# Designing an antibody Fv against an actinomycete metallopeptidase

A lone phenylalanine, on a helix rich in acidic residues, marks the site explored here. The target is a metallopeptidase family protein from Actinomycetes, and the binder is an antibody Fv. However plausible they look, all structures and binding effects here are computed, not measured.

Target: MIEVSDERFEELVELAFDQVPQQFLDHMRNVVLLIEDFNPDSPYILGLYHGVALTERTFNHGGLPDSITIYKGALQNYCNSEEQLVEQVRVTVLHEIGHYFGLGEEDLHRLGYA

Starting design: VH: QVQLQESGPGLVKPSETLSLTCTVSGFLSRRHMQHWVRQAPGKGLEWLGVIVPDDFDIYNTPFTSRLTISVDTSKNQFSLKLSSVTAADTAVYYCARELSRSLYHWGQGTLVTVSS VL: EIVLTQSPDFQSVTPKEKVTITCRASQSIDNRRHWYQQKPDQSPKLLIKHANSLRSGIPSRFSGSGSGTDFTLTINSLEAEDAATYYCQQNLGIRLTFGQGTKLEIK

Here is the predicted structure of the unmutated complex.
Amino acid sequence: MIEVSDERFEELVELAFDQVPQQFLDHMRNVVLLIEDFNPDSPYILGLYHGVALTERTFNHGGLPDSITIYKGALQNYCNSEEQLVEQVRVTVLHEIGHYFGLGEEDLHRLGYA
Amino acid sequence: QVQLQESGPGLVKPSETLSLTCTVSGFLSRRHMQHWVRQAPGKGLEWLGVIVPDDFDIYNTPFTSRLTISVDTSKNQFSLKLSSVTAADTAVYYCARELSRSLYHWGQGTLVTVSS
Amino acid sequence: EIVLTQSPDFQSVTPKEKVTITCRASQSIDNRRHWYQQKPDQSPKLLIKHANSLRSGIPSRFSGSGSGTDFTLTINSLEAEDAATYYCQQNLGIRLTFGQGTKLEIK
Repeated sequence: MIEVSDERFEELVELAFDQVPQQFLDHMRNVVLLIEDFNPDSPYILGLYHGVALTERTFNHGGLPDSITIYKGALQNYCNSEEQLVEQVRVTVLHEIGHYFGLGEEDLHRLGYA
Repeated sequence: QVQLQESGPGLVKPSETLSLTCTVSGFLSRRHMQHWVRQAPGKGLEWLGVIVPDDFDIYNTPFTSRLTISVDTSKNQFSLKLSSVTAADTAVYYCARELSRSLYHWGQGTLVTVSS
Repeated sequence: EIVLTQSPDFQSVTPKEKVTITCRASQSIDNRRHWYQQKPDQSPKLLIKHANSLRSGIPSRFSGSGSGTDFTLTINSLEAEDAATYYCQQNLGIRLTFGQGTKLEIK
């Protein structure tokens, strides 16, 4: 278990995004980043790609964004040093970006992001 | 560490365009939701709109005809233009960045007075 | 549009008292409800995110609770430095709304 401030954790997530190849960033649309402590269904979930329900779209179909959520509490519990946390945040961010592009768990395991 | 700073003219004449820039120290990407919020003297907070660079921009309904929010990621800046201003647009203008669906990072604010 | 109504608009309080501020939404919302503190001539500061999660560095005397349409901010054992205006905010979708504010003054 390792604890960091909210500001430090955001910084780690931003560093992970810096490592995403630009060609993926250039093709990402309608996606926002969220940071939460824990997923309400499981304290072990490290990240989640999630779409927003259509009934919440009160505007045009350019629409509400999908989200990638990174779970700070779960990641802090999973790791035992800040060095481990940096690497695990990076893996988690890249894993959820894979889901945005339609990769399944099998593909993510094959690419080393699971 | 993310820091935001508003800049622009403090005085704007009625009917002209109010133009402000928010400079972000630190990382600014196409995945960050960037907001503008204003506060008239003695009044509450009023959300103006949000932009995700090169993706979408959404404005509060009263402002849809007058407001443009834009971004220049190469300069880590995003901007607000509000056309056809009146005295009712006199306010402190804040830029803010969303984290976890809350406005986590705020600029210090800049007062814009609309007066002839 | 989701309207947030805070209560009270103003309260004069004595240090060490417990203070409760309520925020009522015009329709049911989930935990995407947040609280901000704004001291005179300063920018708003996030206190509580997602109804009940304290921002890192915020004193434990602040807490949030509630569900559905009614949410509360509680300050246990008020300090003089807590004199400020407090805002609730929701973002069930992308659009944000703020409550009208609650001003706390210290006697």

Binder residues carry the prefix H: (heavy chain) or L: (light chain), and target residues have none. Numbering is sequential along each chain, not by an antibody scheme. Each step mutates the incumbent, the best design so far, and mutations carry forward only if they improve on it.

## Step 1: H:M33D and H:S100F

Do an acid in CDR-H1 and an aromatic ring in CDR-H3 help?

Result: The pair scores below the starting design. Neither version is placed reliably on the target, so contacts cannot explain the difference.

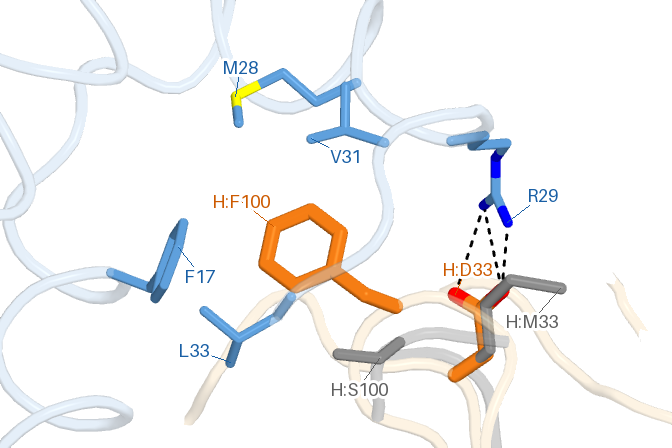
H:S100F and H:M33D with the old binder laid onto the new pose, showing old side chains in gray, new ones in orange, and target residues including Phe17, Met28 and Leu33 in blue. Only one of the repeated predictions is pictured each time, with dashes for its possible hydrogen bonds; only those that persist from model to model count as bonds in the text.

## Step 2: H:F56W

What does a larger ring do in CDR-H2?

Result: The mutation is predicted to boost binding and joins the incumbent. The previously uncertain complex now has a defined pose, with H:Trp56 resting against Val32 and Pro65. The broader indole probably covers this nonpolar patch better than a phenyl ring can.

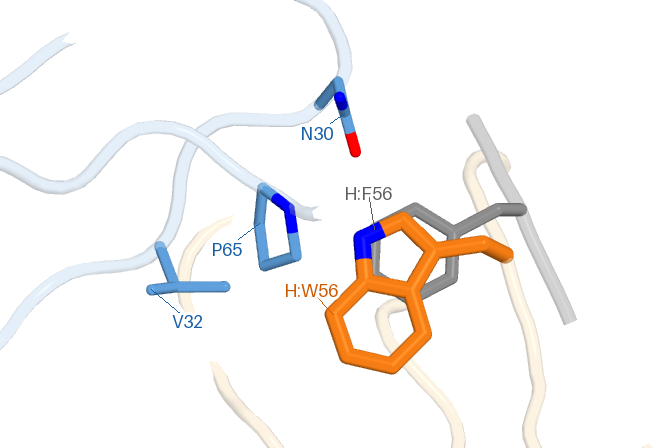
H:F56W with target Asn30, Val32 and Pro65.

## Step 3: H:F27K and H:Y104N

What if aromatics in CDR-H1 and CDR-H3 give way to lysine and asparagine?

Result: The predicted effect is roughly neutral, and the incumbent stays. H:Phe27 lies against Glu14, while H:Tyr104 hydrogen-bonds to Asp6 and touches Glu7. Neither replacement keeps a lasting contact, suggesting that these interactions are dispensable in this design.

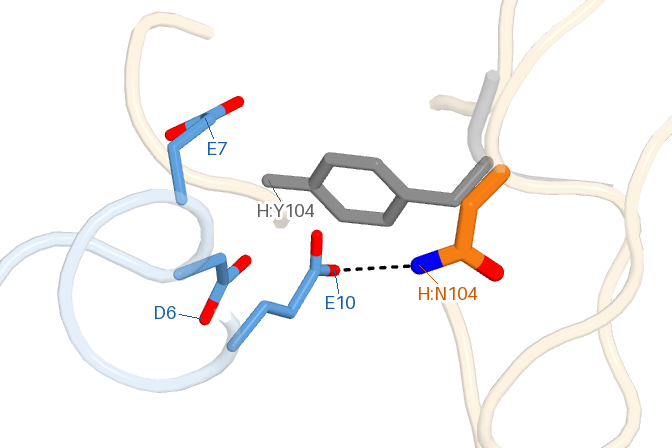
H:Y104N with target Asp6, Glu7 and Glu10.

## Step 4: H:D55L and L:Q27Y

How do leucine in CDR-H2 and tyrosine in CDR-L1 fare?

Result: The pair is computed to be strongly unfavorable. H:Asp55 sits against Asn30 and hydrogen-bonds to its backbone, whereas L:Gln27 has no stable contact. The variant has no reliable pose, plausibly because leucine's side chain cannot form that bond.

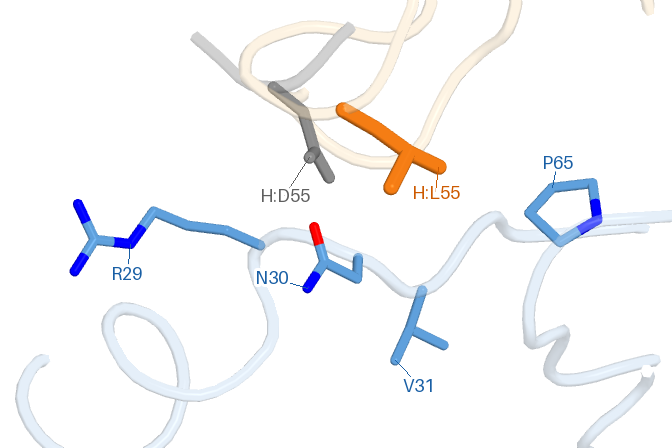
H:D55L with target Arg29, Asn30, Val31 and Pro65.

## Step 5: H:D55E and H:S100T

What comes of conservative swaps in CDR-H2 and CDR-H3?

Result: The variant scores far below the incumbent, and its placement is uncertain. H:Asp55 and H:Ser100 hydrogen-bond to the backbones of Asn30 and Ile35, respectively. Such bonds depend on geometry, so glutamate's extra length or threonine's branch could disturb them.

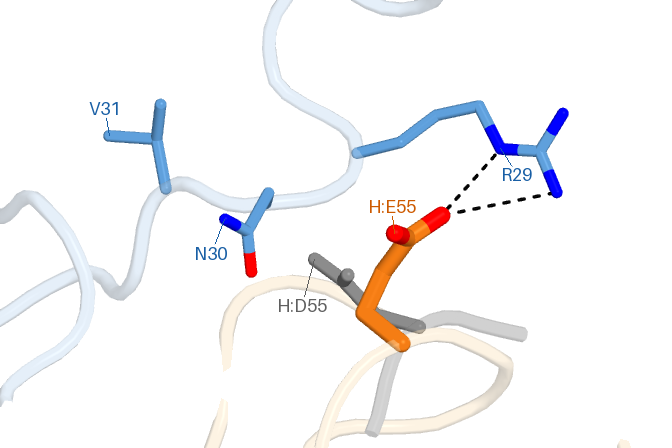
H:D55E with target Arg29, Asn30 and Val31.

## Step 6: H:D54G and L:R32L

What happens when CDR-H2 and CDR-L1 each give up a charge?

Result: Predicted binding falls sharply. The backbone of H:Asp54 hydrogen-bonds to Arg29, and L:Arg32 only grazes Glu36. The variant finds no settled pose. Glycine may loosen its loop, or losing arginine may weaken attraction to the acidic target.

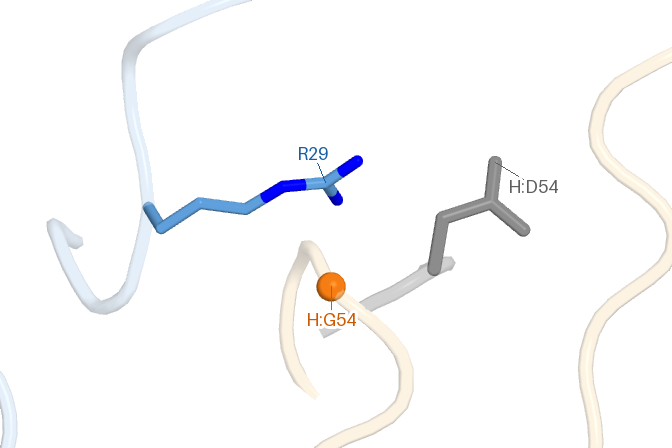
H:D54G with target Arg29, the variant laid onto the earlier design's pose.

## Step 7: H:R101I and L:S56T

Do branched side chains suit CDR-H3 and CDR-L2?

Result: The predicted effect is strongly negative, with no dependable pose. In the incumbent, H:Arg101 leans on Leu34 and L:Ser56 brushes Ser5. Isoleucine, branching close to the backbone, may fit against Leu34 less well, though its effect is not isolated.

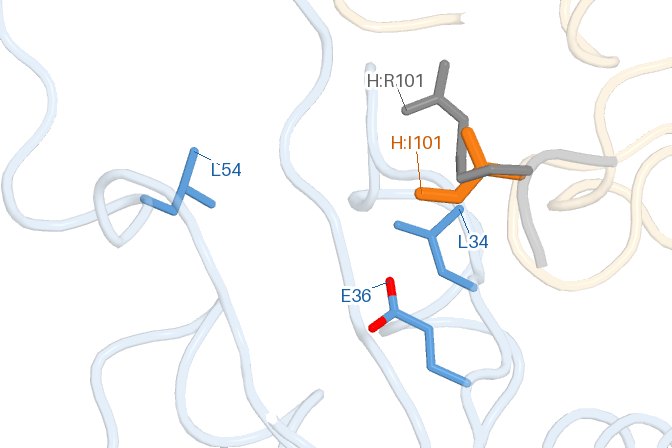
H:R101I with target Leu34, Glu36 and Leu54.

## Step 8: H:L99V and L:R32D

What about a shorter side chain in CDR-H3 and a charge reversal in CDR-L1?

Result: Together they are predicted to diminish binding greatly. H:Leu99 packs against Glu10 and Ile35, which valine may not reach, and L:Asp32 would bring an acid near Glu36. Either could explain why the pose becomes uncertain.

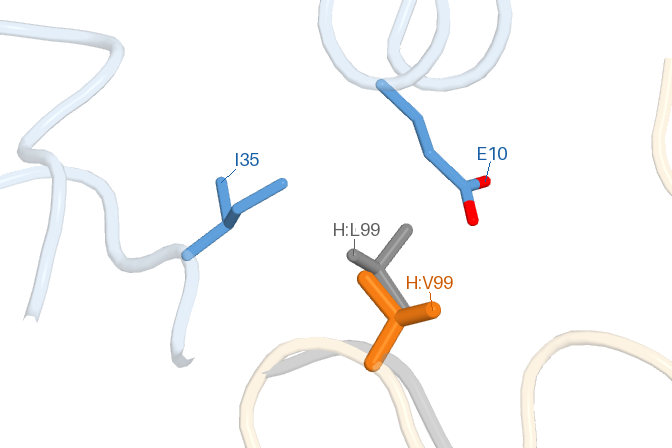
H:L99V with target Glu10 and Ile35.

## Step 9: H:R31I and L:K49W

How do hydrophobic residues compare with basic ones in CDR-H1 and the light framework?

Result: This pair scores far below the incumbent. H:Arg31 forms a salt bridge with Glu14, packs against Phe17 and Leu33, and pairs backbone to backbone with Leu33. L:Lys49 forms a salt bridge with Asp6. The variant cannot be placed reliably, perhaps because the new shapes do not compensate for the lost charges.

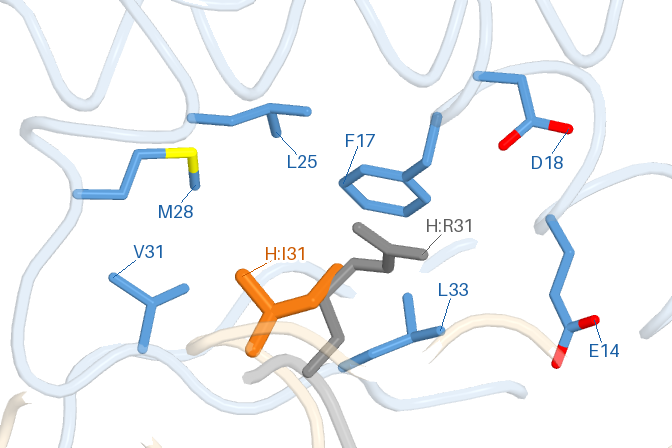
H:R31I with target residues including Glu14, Phe17 and Leu33.

## Step 10: H:R31W and H:S100P

What do tryptophan in CDR-H1 and proline in CDR-H3 bring?

Result: The combination is computed to be highly unfavorable and has no clear pose. Tryptophan may be too bulky for the place H:Arg31 occupies beside Phe17. Alternatively, proline may distort the loop where H:Ser100 bonds to the Ile35 backbone.

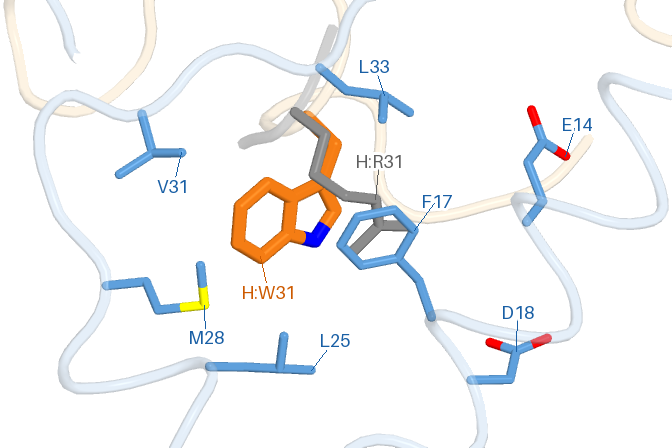
H:R31W with target residues including Phe17, Leu25 and Met28.

## Step 11: H:D54P

What does proline alone do in CDR-H2?

Result: The predicted effect is negative, and the Step 2 design remains the incumbent. The backbone of H:Asp54 bonds to Arg29, but with proline the pose is unresolved. Proline may constrain the loop unsuitably, and like glycine it removes an acid near that arginine.

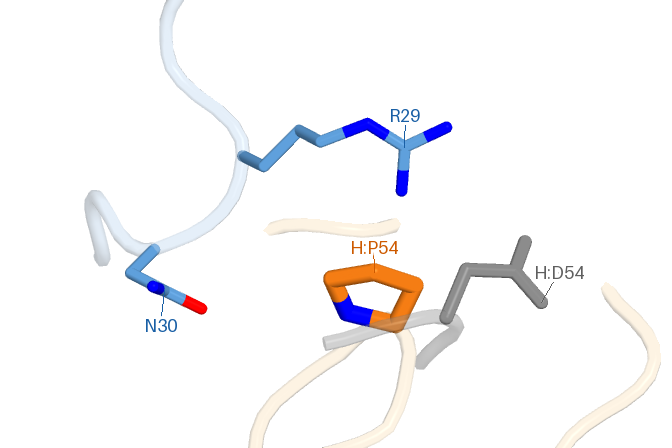
H:D54P with target Arg29 and Asn30.

## Step 12: H:H32R and H:S100Y

How do arginine in CDR-H1 and tyrosine in CDR-H3 fare?

Result: The variant scores far above the incumbent and replaces it. Where H:His32 hydrogen-bonds to Glu14, H:Arg32 forms salt bridges with Glu10 and Glu14 and packs against Leu33. A long, positive side chain seems well matched to acids a helical turn apart.

H:Tyr100 bonds to the Ile35 backbone through its own backbone, adds a hydrogen bond to Asp6, and lies along Ile35, Glu36 and Asp37. Elsewhere, L:His50 gains a hydrogen bond to Glu36, while L:Lys49 loses its bridge to Asp6. Neither mutation can be credited alone.

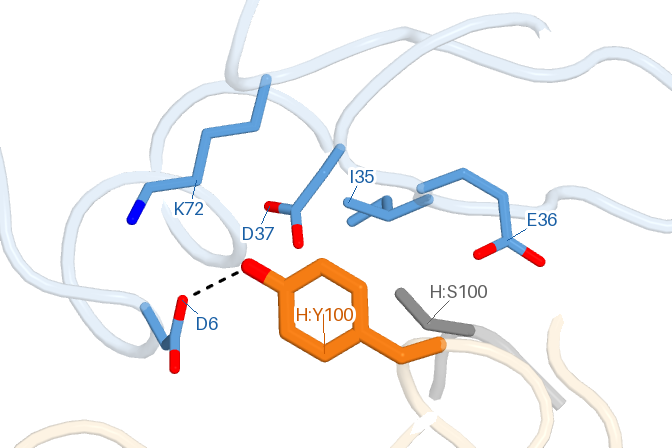
H:S100Y with target Asp6, Ile35, Glu36, Asp37 and Lys72.

## Step 13: H:L28F and H:R32W

What if CDR-H1 becomes more aromatic?

Result: The mutations are predicted to diminish binding. H:Leu28 skims Glu14, and H:Phe28 makes no persistent contact. H:Trp32 packs against Glu10, Glu14, Leu33 and Ile35 and hydrogen-bonds to Glu14, but arginine's salt bridges vanish, as does the bond from H:Tyr100 to Asp6. Charge appears to matter more here than added surface.

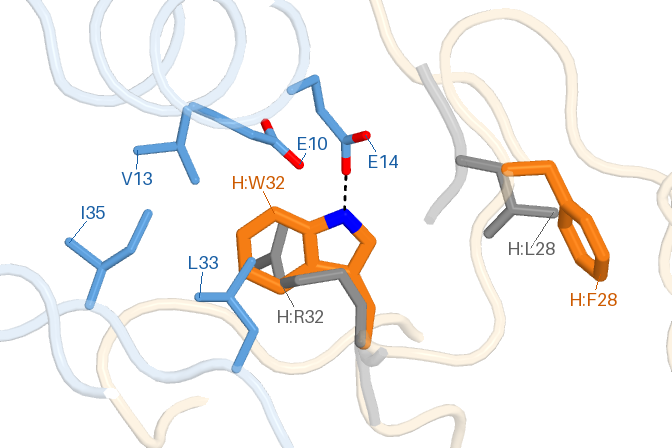
H:R32W and H:L28F with target residues including Glu10, Glu14 and Leu33.

## Step 14: H:Y104L and L:G93S

What follows from leucine in CDR-H3 and serine in CDR-L3?

Result: The computed effect is strongly negative, and the pose becomes unreliable. Leucine cannot keep the hydrogen bond from H:Tyr104 to Asp6, yet Step 3 loses that bond without apparent cost. L:Gly93 has no regular target contact, so contacts alone do not explain this drop.

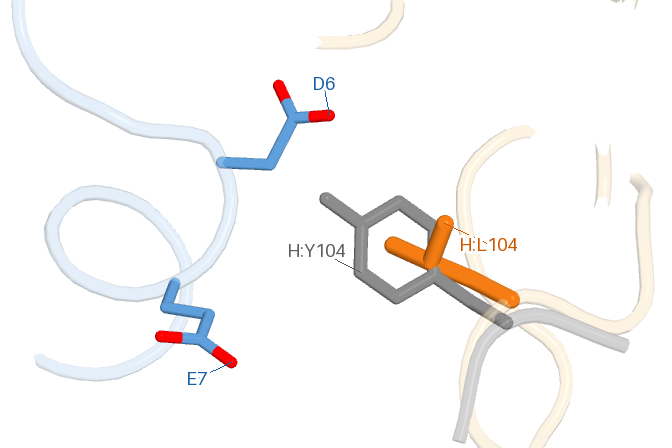
H:Y104L with target Asp6 and Glu7.

## Step 15: H:R31F and H:R101F

What happens when phenylalanine replaces arginine in CDR-H1 and CDR-H3?

Result: The pair is computed to be favorable and is kept. H:Phe31 gives up arginine's hydrogen bonds to the Leu25 and Met28 backbones, but nestles among Phe17, Leu25, Met28 and Val31 and retains the backbone pairing with Leu33. H:Arg30 picks up the bond to Met28.

H:Phe101 keeps arginine's contact with Leu34 and extends to Glu36, while H:Tyr100 loses its backbone bond to Ile35. Flat rings may suit both surfaces, but their contributions cannot be separated.

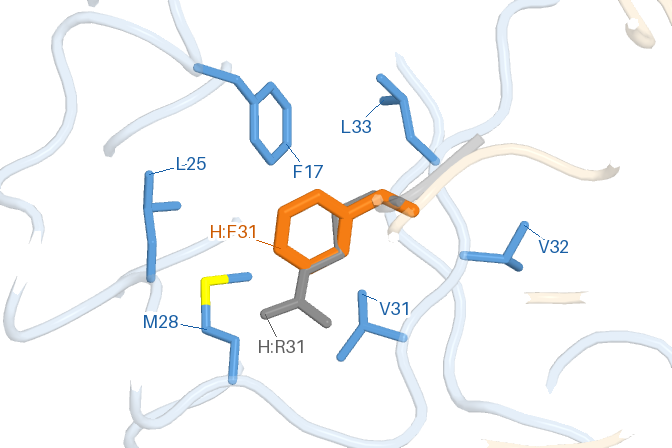
H:R31F with target residues including Phe17, Leu25, Met28 and Val31.

## The resulting design

The best design carries H:R31F, H:H32R, H:F56W, H:S100Y and H:R101F. It scores far above the start, and its interface is predicted with confidence.

Final design: VH: QVQLQESGPGLVKPSETLSLTCTVSGFLSRFRMQHWVRQAPGKGLEWLGVIVPDDWDIYNTPFTSRLTISVDTSKNQFSLKLSSVTAADTAVYYCARELYFSLYHWGQGTLVTVSS VL: EIVLTQSPDFQSVTPKEKVTITCRASQSIDNRRHWYQQKPDQSPKLLIKHANSLRSGIPSRFSGSGSGTDFTLTINSLEAEDAATYYCQQNLGIRLTFGQGTKLEIK

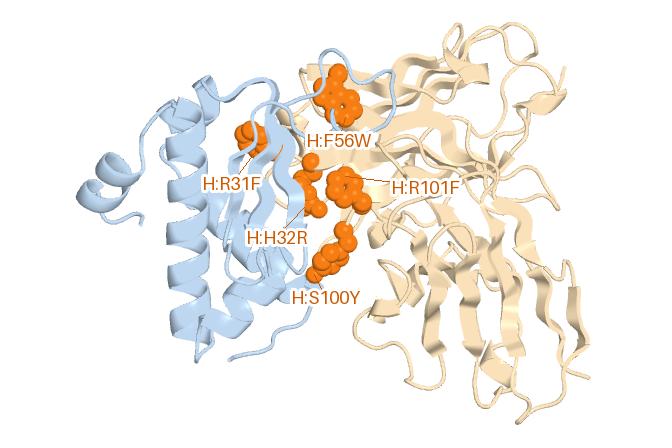
The whole final complex, with the target pale blue, the binder pale orange, and side chains that differ from the start as orange spheres.

## What this target wants from a binder

The predictions favor positive charge facing the acidic helix. H:Arg32 and H:Arg97 pair with Glu10 and Glu14, supported by L:Lys49 at Asp6 and L:Arg55 at Glu7.

They also favor aromatics along the neighboring strand: H:Phe31 in the nonpolar cluster around Phe17, H:Trp56 on Pro65, H:Tyr100 over Ile35 with a hydrogen bond to Asp6, and H:Phe101 on Leu34. Only the tryptophan's benefit is isolated.

The modelled results argue for keeping H:Asp54, the short hydrogen-bonding H:Asp55 and the nonpolar H:Leu99. Avoid proline at H:54. More tentatively, since these come from paired mutations, avoid isoleucine or tryptophan at H:31, tryptophan at H:32, proline or threonine at H:100, and isoleucine at H:101. In these predictions, a hydrophobic side chain seems to help only where its shape also fits.